An aspartate sits among methionines on a helix of our target, offering a negative charge beside a greasy patch. The target is a cyanophage outer membrane protein-like beta-barrel domain-containing protein from Vibrio, and the binder is a nanobody.

Target sequence: MIKTISLASVLLFSSVAMAGLSGPYATVSSNSTMTGGSYASKDAALQVGRNMIMDVNGMSSIELSRNVRWDTNDQVDITSFELLNSQVALQEIVTSEGAIAYQPVISVSYEYRARDRD

Starting nanobody: DVQLVESGGGLVQPGGSLRLSCAASGRTFSTFSMGWFRQAPGKEREFIGAISLNGNTTYYALSEYGRFTISRDNSKNTLYLQMNSLRPEDTAVYYCAASDRLEMKRPEQVDYWGQGTLVTVSS

The structures here are computed, so every effect on binding is a prediction rather than a measurement. Numbering runs sequentially along each chain. Each design makes substitutions in the template, the best nanobody so far.

Q: What is the expected effect of Thr57→Lys, in CDR2?

A: It is expected to diminish binding greatly. Thr57 lies against target Asn51 and Met52, hydrogen-bonding to the Met52 backbone and to that aspartate, Asp55. Lysine yields no reliable pose. Its charge complements Asp55, but it is probably too long for this spot.

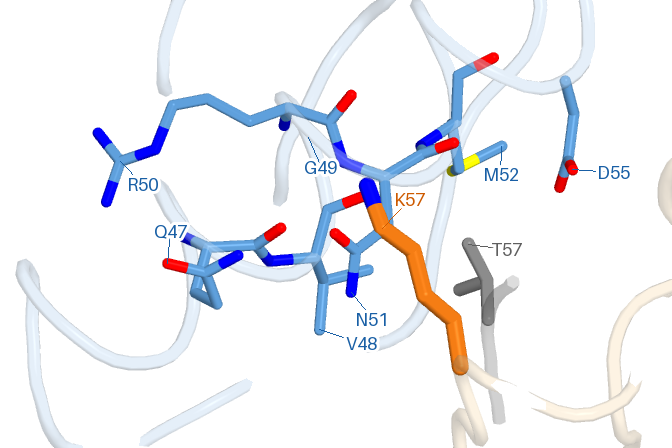
Thr57→Lys laid onto the template's pose near target Asn51, Met52 and Asp55, with the old side chain gray, the new one orange and target residues blue. The close-ups each come from a single predicted structure, whose polar contacts are dashed; a bond that most other predictions lack is treated as absent in the text.

Q: Would you keep Arg101→Tyr, in CDR3, or drop it?

A: Drop it; predicted binding suffers badly. Arg101 hydrogen-bonds to the backbone of target Arg66. With tyrosine the complex cannot be placed confidently, perhaps because a rigid ring lacks arginine's flexible reach.

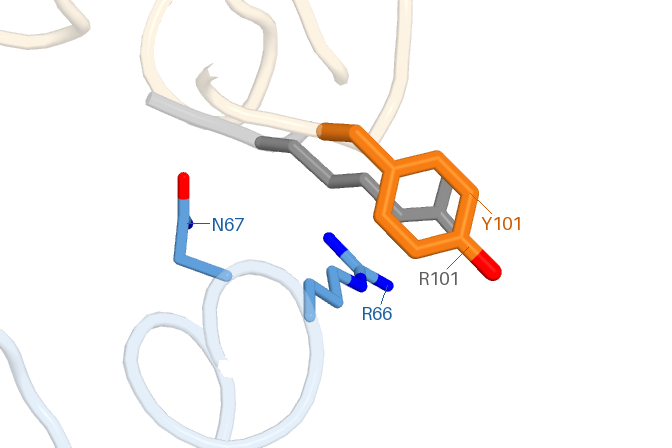
Arg101→Tyr beside target Arg66 and Asn67.

Q: Leu53→Asp, Asn54→Ser and Thr57→Ile together in CDR2: keep, cut, or indifferent?

A: Cut; modeled binding worsens sharply, and the pose is uncertain. Leu53 and Asn54 only graze target Glu63 and Asp55, respectively. Isoleucine lacks the hydroxyl that Thr57 offers Asp55, a plausible cost, though we cannot single out one substitution.

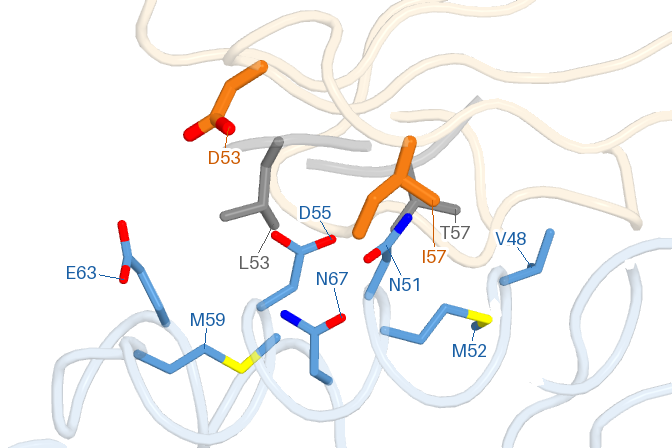
Thr57→Ile and Leu53→Asp laid onto the template's pose, near target Met52, Asp55 and Glu63.

Q: What should Leu102→Tyr, in CDR3, do to binding?

A: It is expected to have little effect, so leucine stays. Both side chains nestle against target Met34, Met52, Asp55 and Met59, with a backbone hydrogen bond to Asn67. Tyrosine adds a bond to Asp55, and binder Tyr60 gains a backbone bond to target Ser38, but Thr57 loses its bond to target Met52. The changes may cancel.

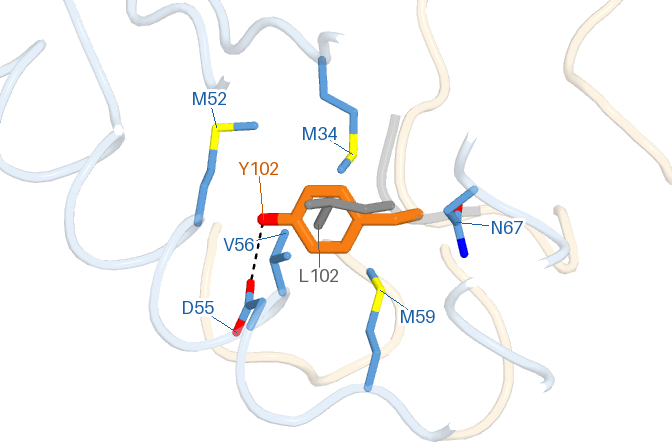
Leu102→Tyr among target Met34, Met52, Asp55 and Met59.

Q: Do we keep or drop Asn56→Gln, in CDR2?

A: Drop it; computed binding suffers. Asn56 hydrogen-bonds to target Asp55 and, through its backbone, to Asn51. Glutamine gives no dependable pose; its extra carbon may put the amide out of position.

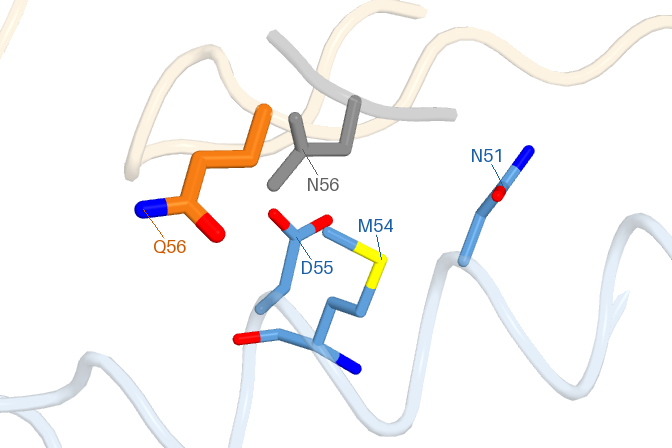
Asn56→Gln beside target Asn51, Met54 and Asp55.

Q: What is your call on Arg101→Leu?

A: Cut; binding is predicted to be far worse, with no trustworthy pose. Leucine's side chain cannot hydrogen-bond to the backbone of target Arg66, which may be part of the reason.

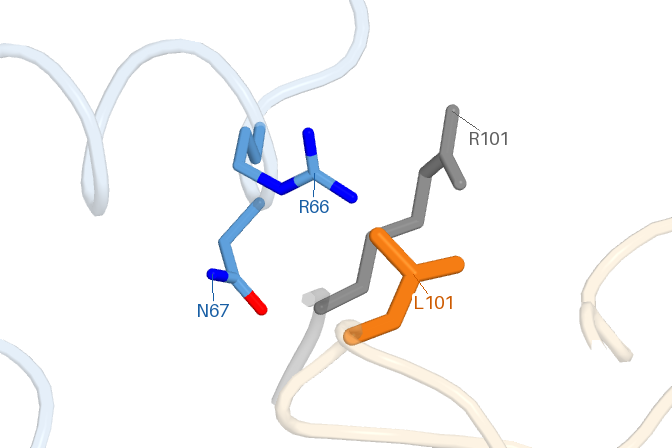
Arg101→Leu near target Arg66 and Asn67.

Q: What do we expect from Glu103→Asp, in CDR3?

A: It is expected to enhance binding, and this design becomes the template. The shorter acid still touches target Met34 and bonds to the Thr35 backbone, but trades its bond to the Thr35 side chain for packing. Binder Ser99 gains a hydrogen bond to target Arg69, and Arg101 bonds to the backbones of target Thr33 and Asn67. This resettling of CDR3 may outweigh losing Thr57's bond to target Met52 and binder Tyr65's contact with target Tyr39.

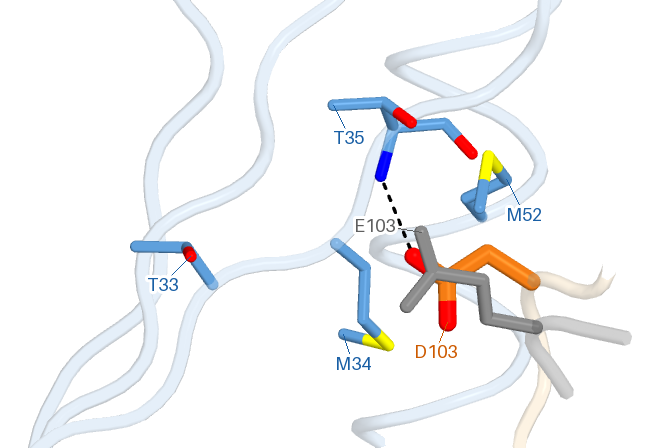
Glu103→Asp beside target Thr33, Met34 and Thr35.

Q: Would you keep Asn54→Ser on its own?

A: Either way; predicted binding hardly shifts, and the template stands. Both small polar residues hydrogen-bond to target Asp55 here. A new contact between binder Leu53 and target Glu63 brings no evident benefit.

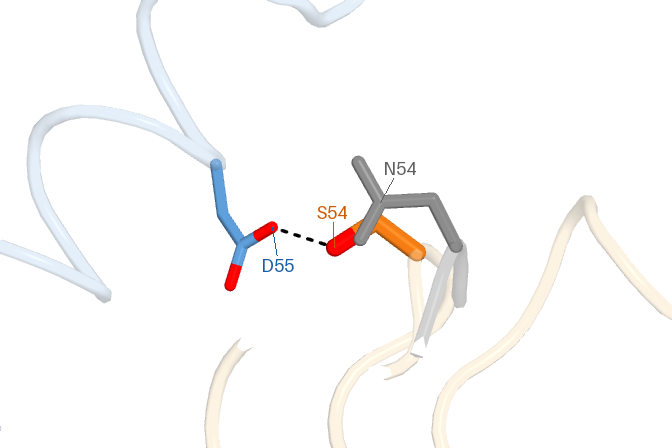
Asn54→Ser next to target Asp55.

Q: Keep, cut, or indifferent on Arg101→Val?

A: Cut; modeled binding falls steeply. Arg101 now rests against target Arg69 while bonding to the Thr33 and Asn67 backbones. Short, nonpolar valine cannot supply those bonds, and no convincing pose emerges.

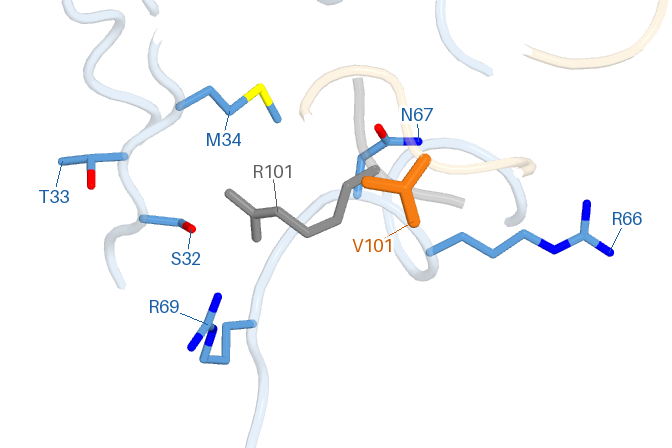
Arg101→Val near target Thr33, Asn67 and Arg69.

Q: How should Asp100→Tyr, in CDR3, affect binding?

A: It is expected to enhance binding greatly, giving us a new template. Both residues lie against target Arg66, but an aromatic ring may offer the arginine a broader surface. Tyr100 also makes a backbone hydrogen bond to target Asn67. Binder Thr57 regains its bond to target Met52, binder Tyr60 bonds to target Tyr39, and binder Arg27 no longer sits near the like charge of Arg66. The bonds from Ser99 to target Arg69 and from Arg101 to target Thr33 are lost.

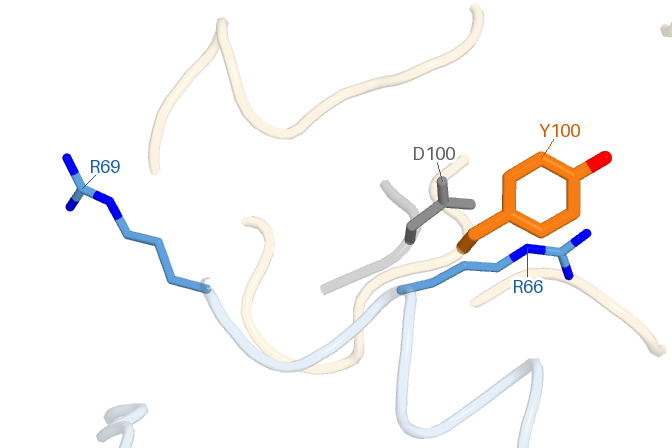
Asp100→Tyr beside target Arg66 and Arg69.

Q: On this template, would you keep Arg101→Leu or drop it?

A: Drop it; predicted binding suffers. Arginine now merely brushes target Arg66 and Asn67, whereas leucine packs against Asn67. Binder Leu62 and Tyr65 gain contact with target Tyr39, while Leu102 exchanges target Met34 for Asp55. These contacts do not clearly explain the decline.

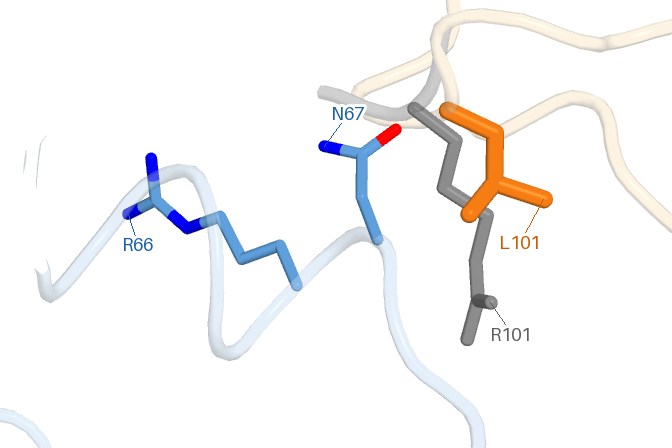
Arg101→Leu alongside target Arg66 and Asn67.

Q: What is the call on Thr57→Phe and Tyr59→Val in CDR2, with Asp103→Val in CDR3?

A: Cut; computed binding is much worse, and the pose is unresolved. The design removes Thr57's hydroxyl, the ring covering target Gly36, and the acid bonded to the target's Thr35 backbone. Any of these could matter.

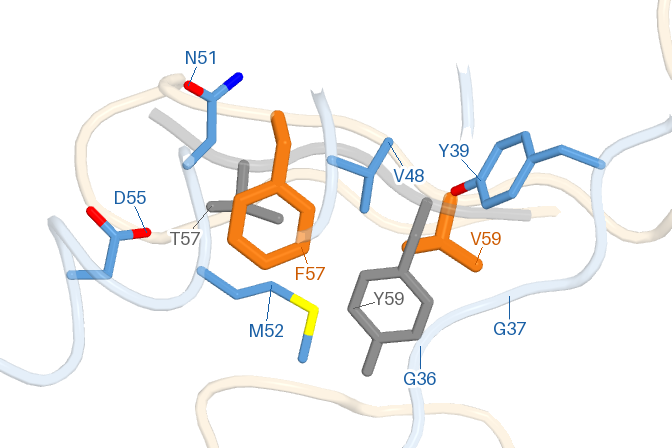
Thr57→Phe and Tyr59→Val near target Gly36, Gly37, Met52 and Asp55.

Q: What is the expected effect of Tyr100→Trp?

A: It is expected to diminish binding greatly. Tryptophan retains both the packing against target Arg66 and the backbone bond to Asn67, so the contacts leave this unexplained.

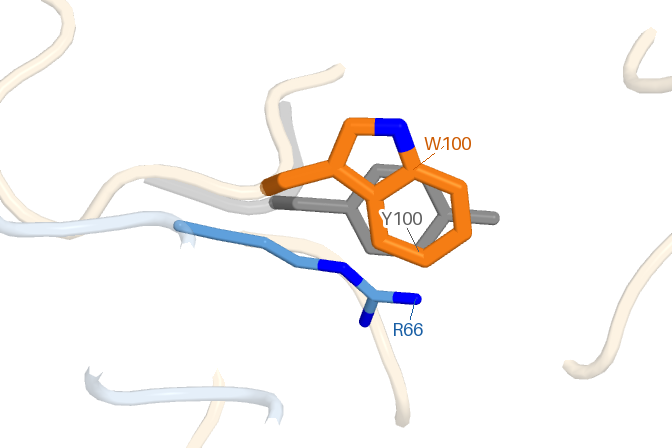
Tyr100→Trp beside target Arg66.

Q: Do we keep or drop the CDR2 combination Leu53→His, Asn56→Tyr and Thr57→Lys?

A: Drop it; modeled binding suffers heavily, with no credible pose. Leu53 scarcely reaches target Glu63, but Asn56 and Thr57 both hydrogen-bond to target Asp55. Lysine alone is also damaging on the starting design, which makes it a suspect.

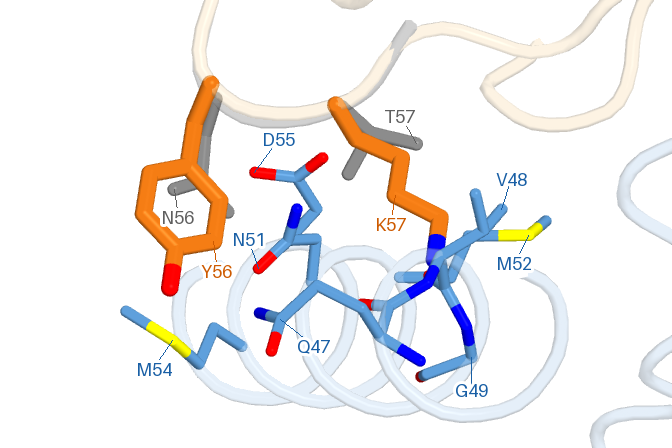
Thr57→Lys and Asn56→Tyr laid onto the template's pose, near target Asn51, Met54 and Asp55.

Q: Asn56→Ile in CDR2, with Asp103→Glu and Pro107→Glu in CDR3: keep, cut, or indifferent?

A: Keep; predicted binding improves, and all three carry forward. Ile56 gives up the hydrogen bond to target Asp55, retains its backbone bond to Asn51, and packs against Asn51, Met54 and Asp55, where methionine plausibly suits a nonpolar neighbor. Glu103 again reaches the hydroxyl of target Thr35, while position 107 has no lasting target contact either way. Binder Tyr59 gains contact with target Gly37, as do Leu62 and Tyr65 with target Tyr39. The credit belongs to the combination.

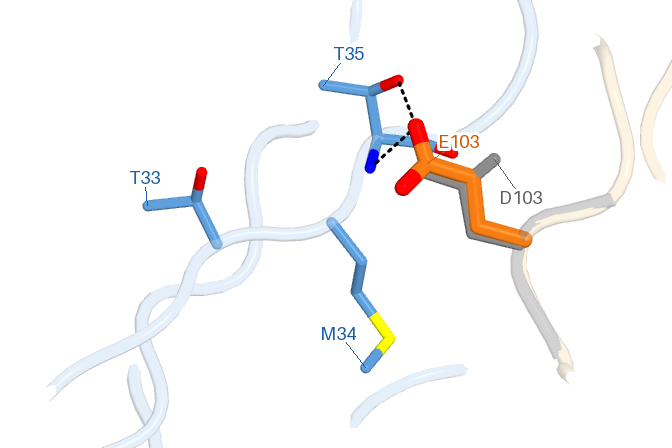
Asp103→Glu beside target Thr33, Met34 and Thr35.

That design is the best overall and is predicted to bind far better than the start. It carries Asn56→Ile, Asp100→Tyr and Pro107→Glu, with position 103 back at glutamate.

Final nanobody: DVQLVESGGGLVQPGGSLRLSCAASGRTFSTFSMGWFRQAPGKEREFIGAISLNGITTYYALSEYGRFTISRDNSKNTLYLQMNSLRPEDTAVYYCAASYRLEMKREEQVDYWGQGTLVTVSS

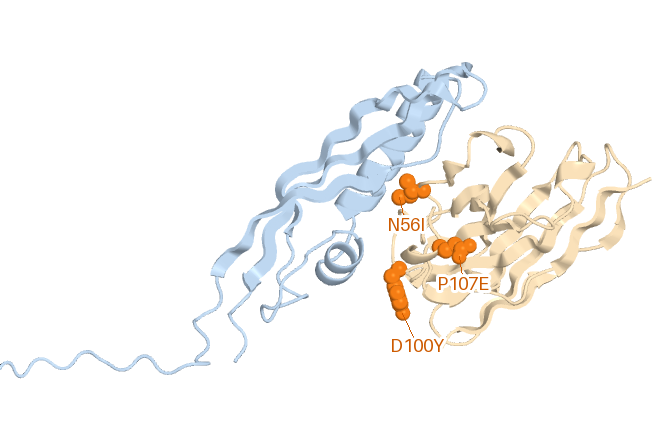
The final complex, with the target pale blue, the binder pale orange and side chains that differ from the start as orange spheres.

So what does this target want? In CDR2, the predictions favor small hydroxyl-bearing residues, Ser52 and Thr57, facing target Asp55, with Ile56 packing alongside in the combination tested. Binder Tyr59 covers target Gly36 and Gly37, while framework Tyr60, Leu62 and Tyr65 meet target Tyr39.

In CDR3, they favor Tyr100 against target Arg66, leucine or tyrosine at 102 against the methionines, and an acid at 103 that joins Lys105 in bonding to target Thr35. Arginine at 101 outranks every replacement tried, even where its contacts are faint. They argue against tryptophan at binder position 100, glutamine at 56 and larger residues at 57, although only lysine is tested there alone.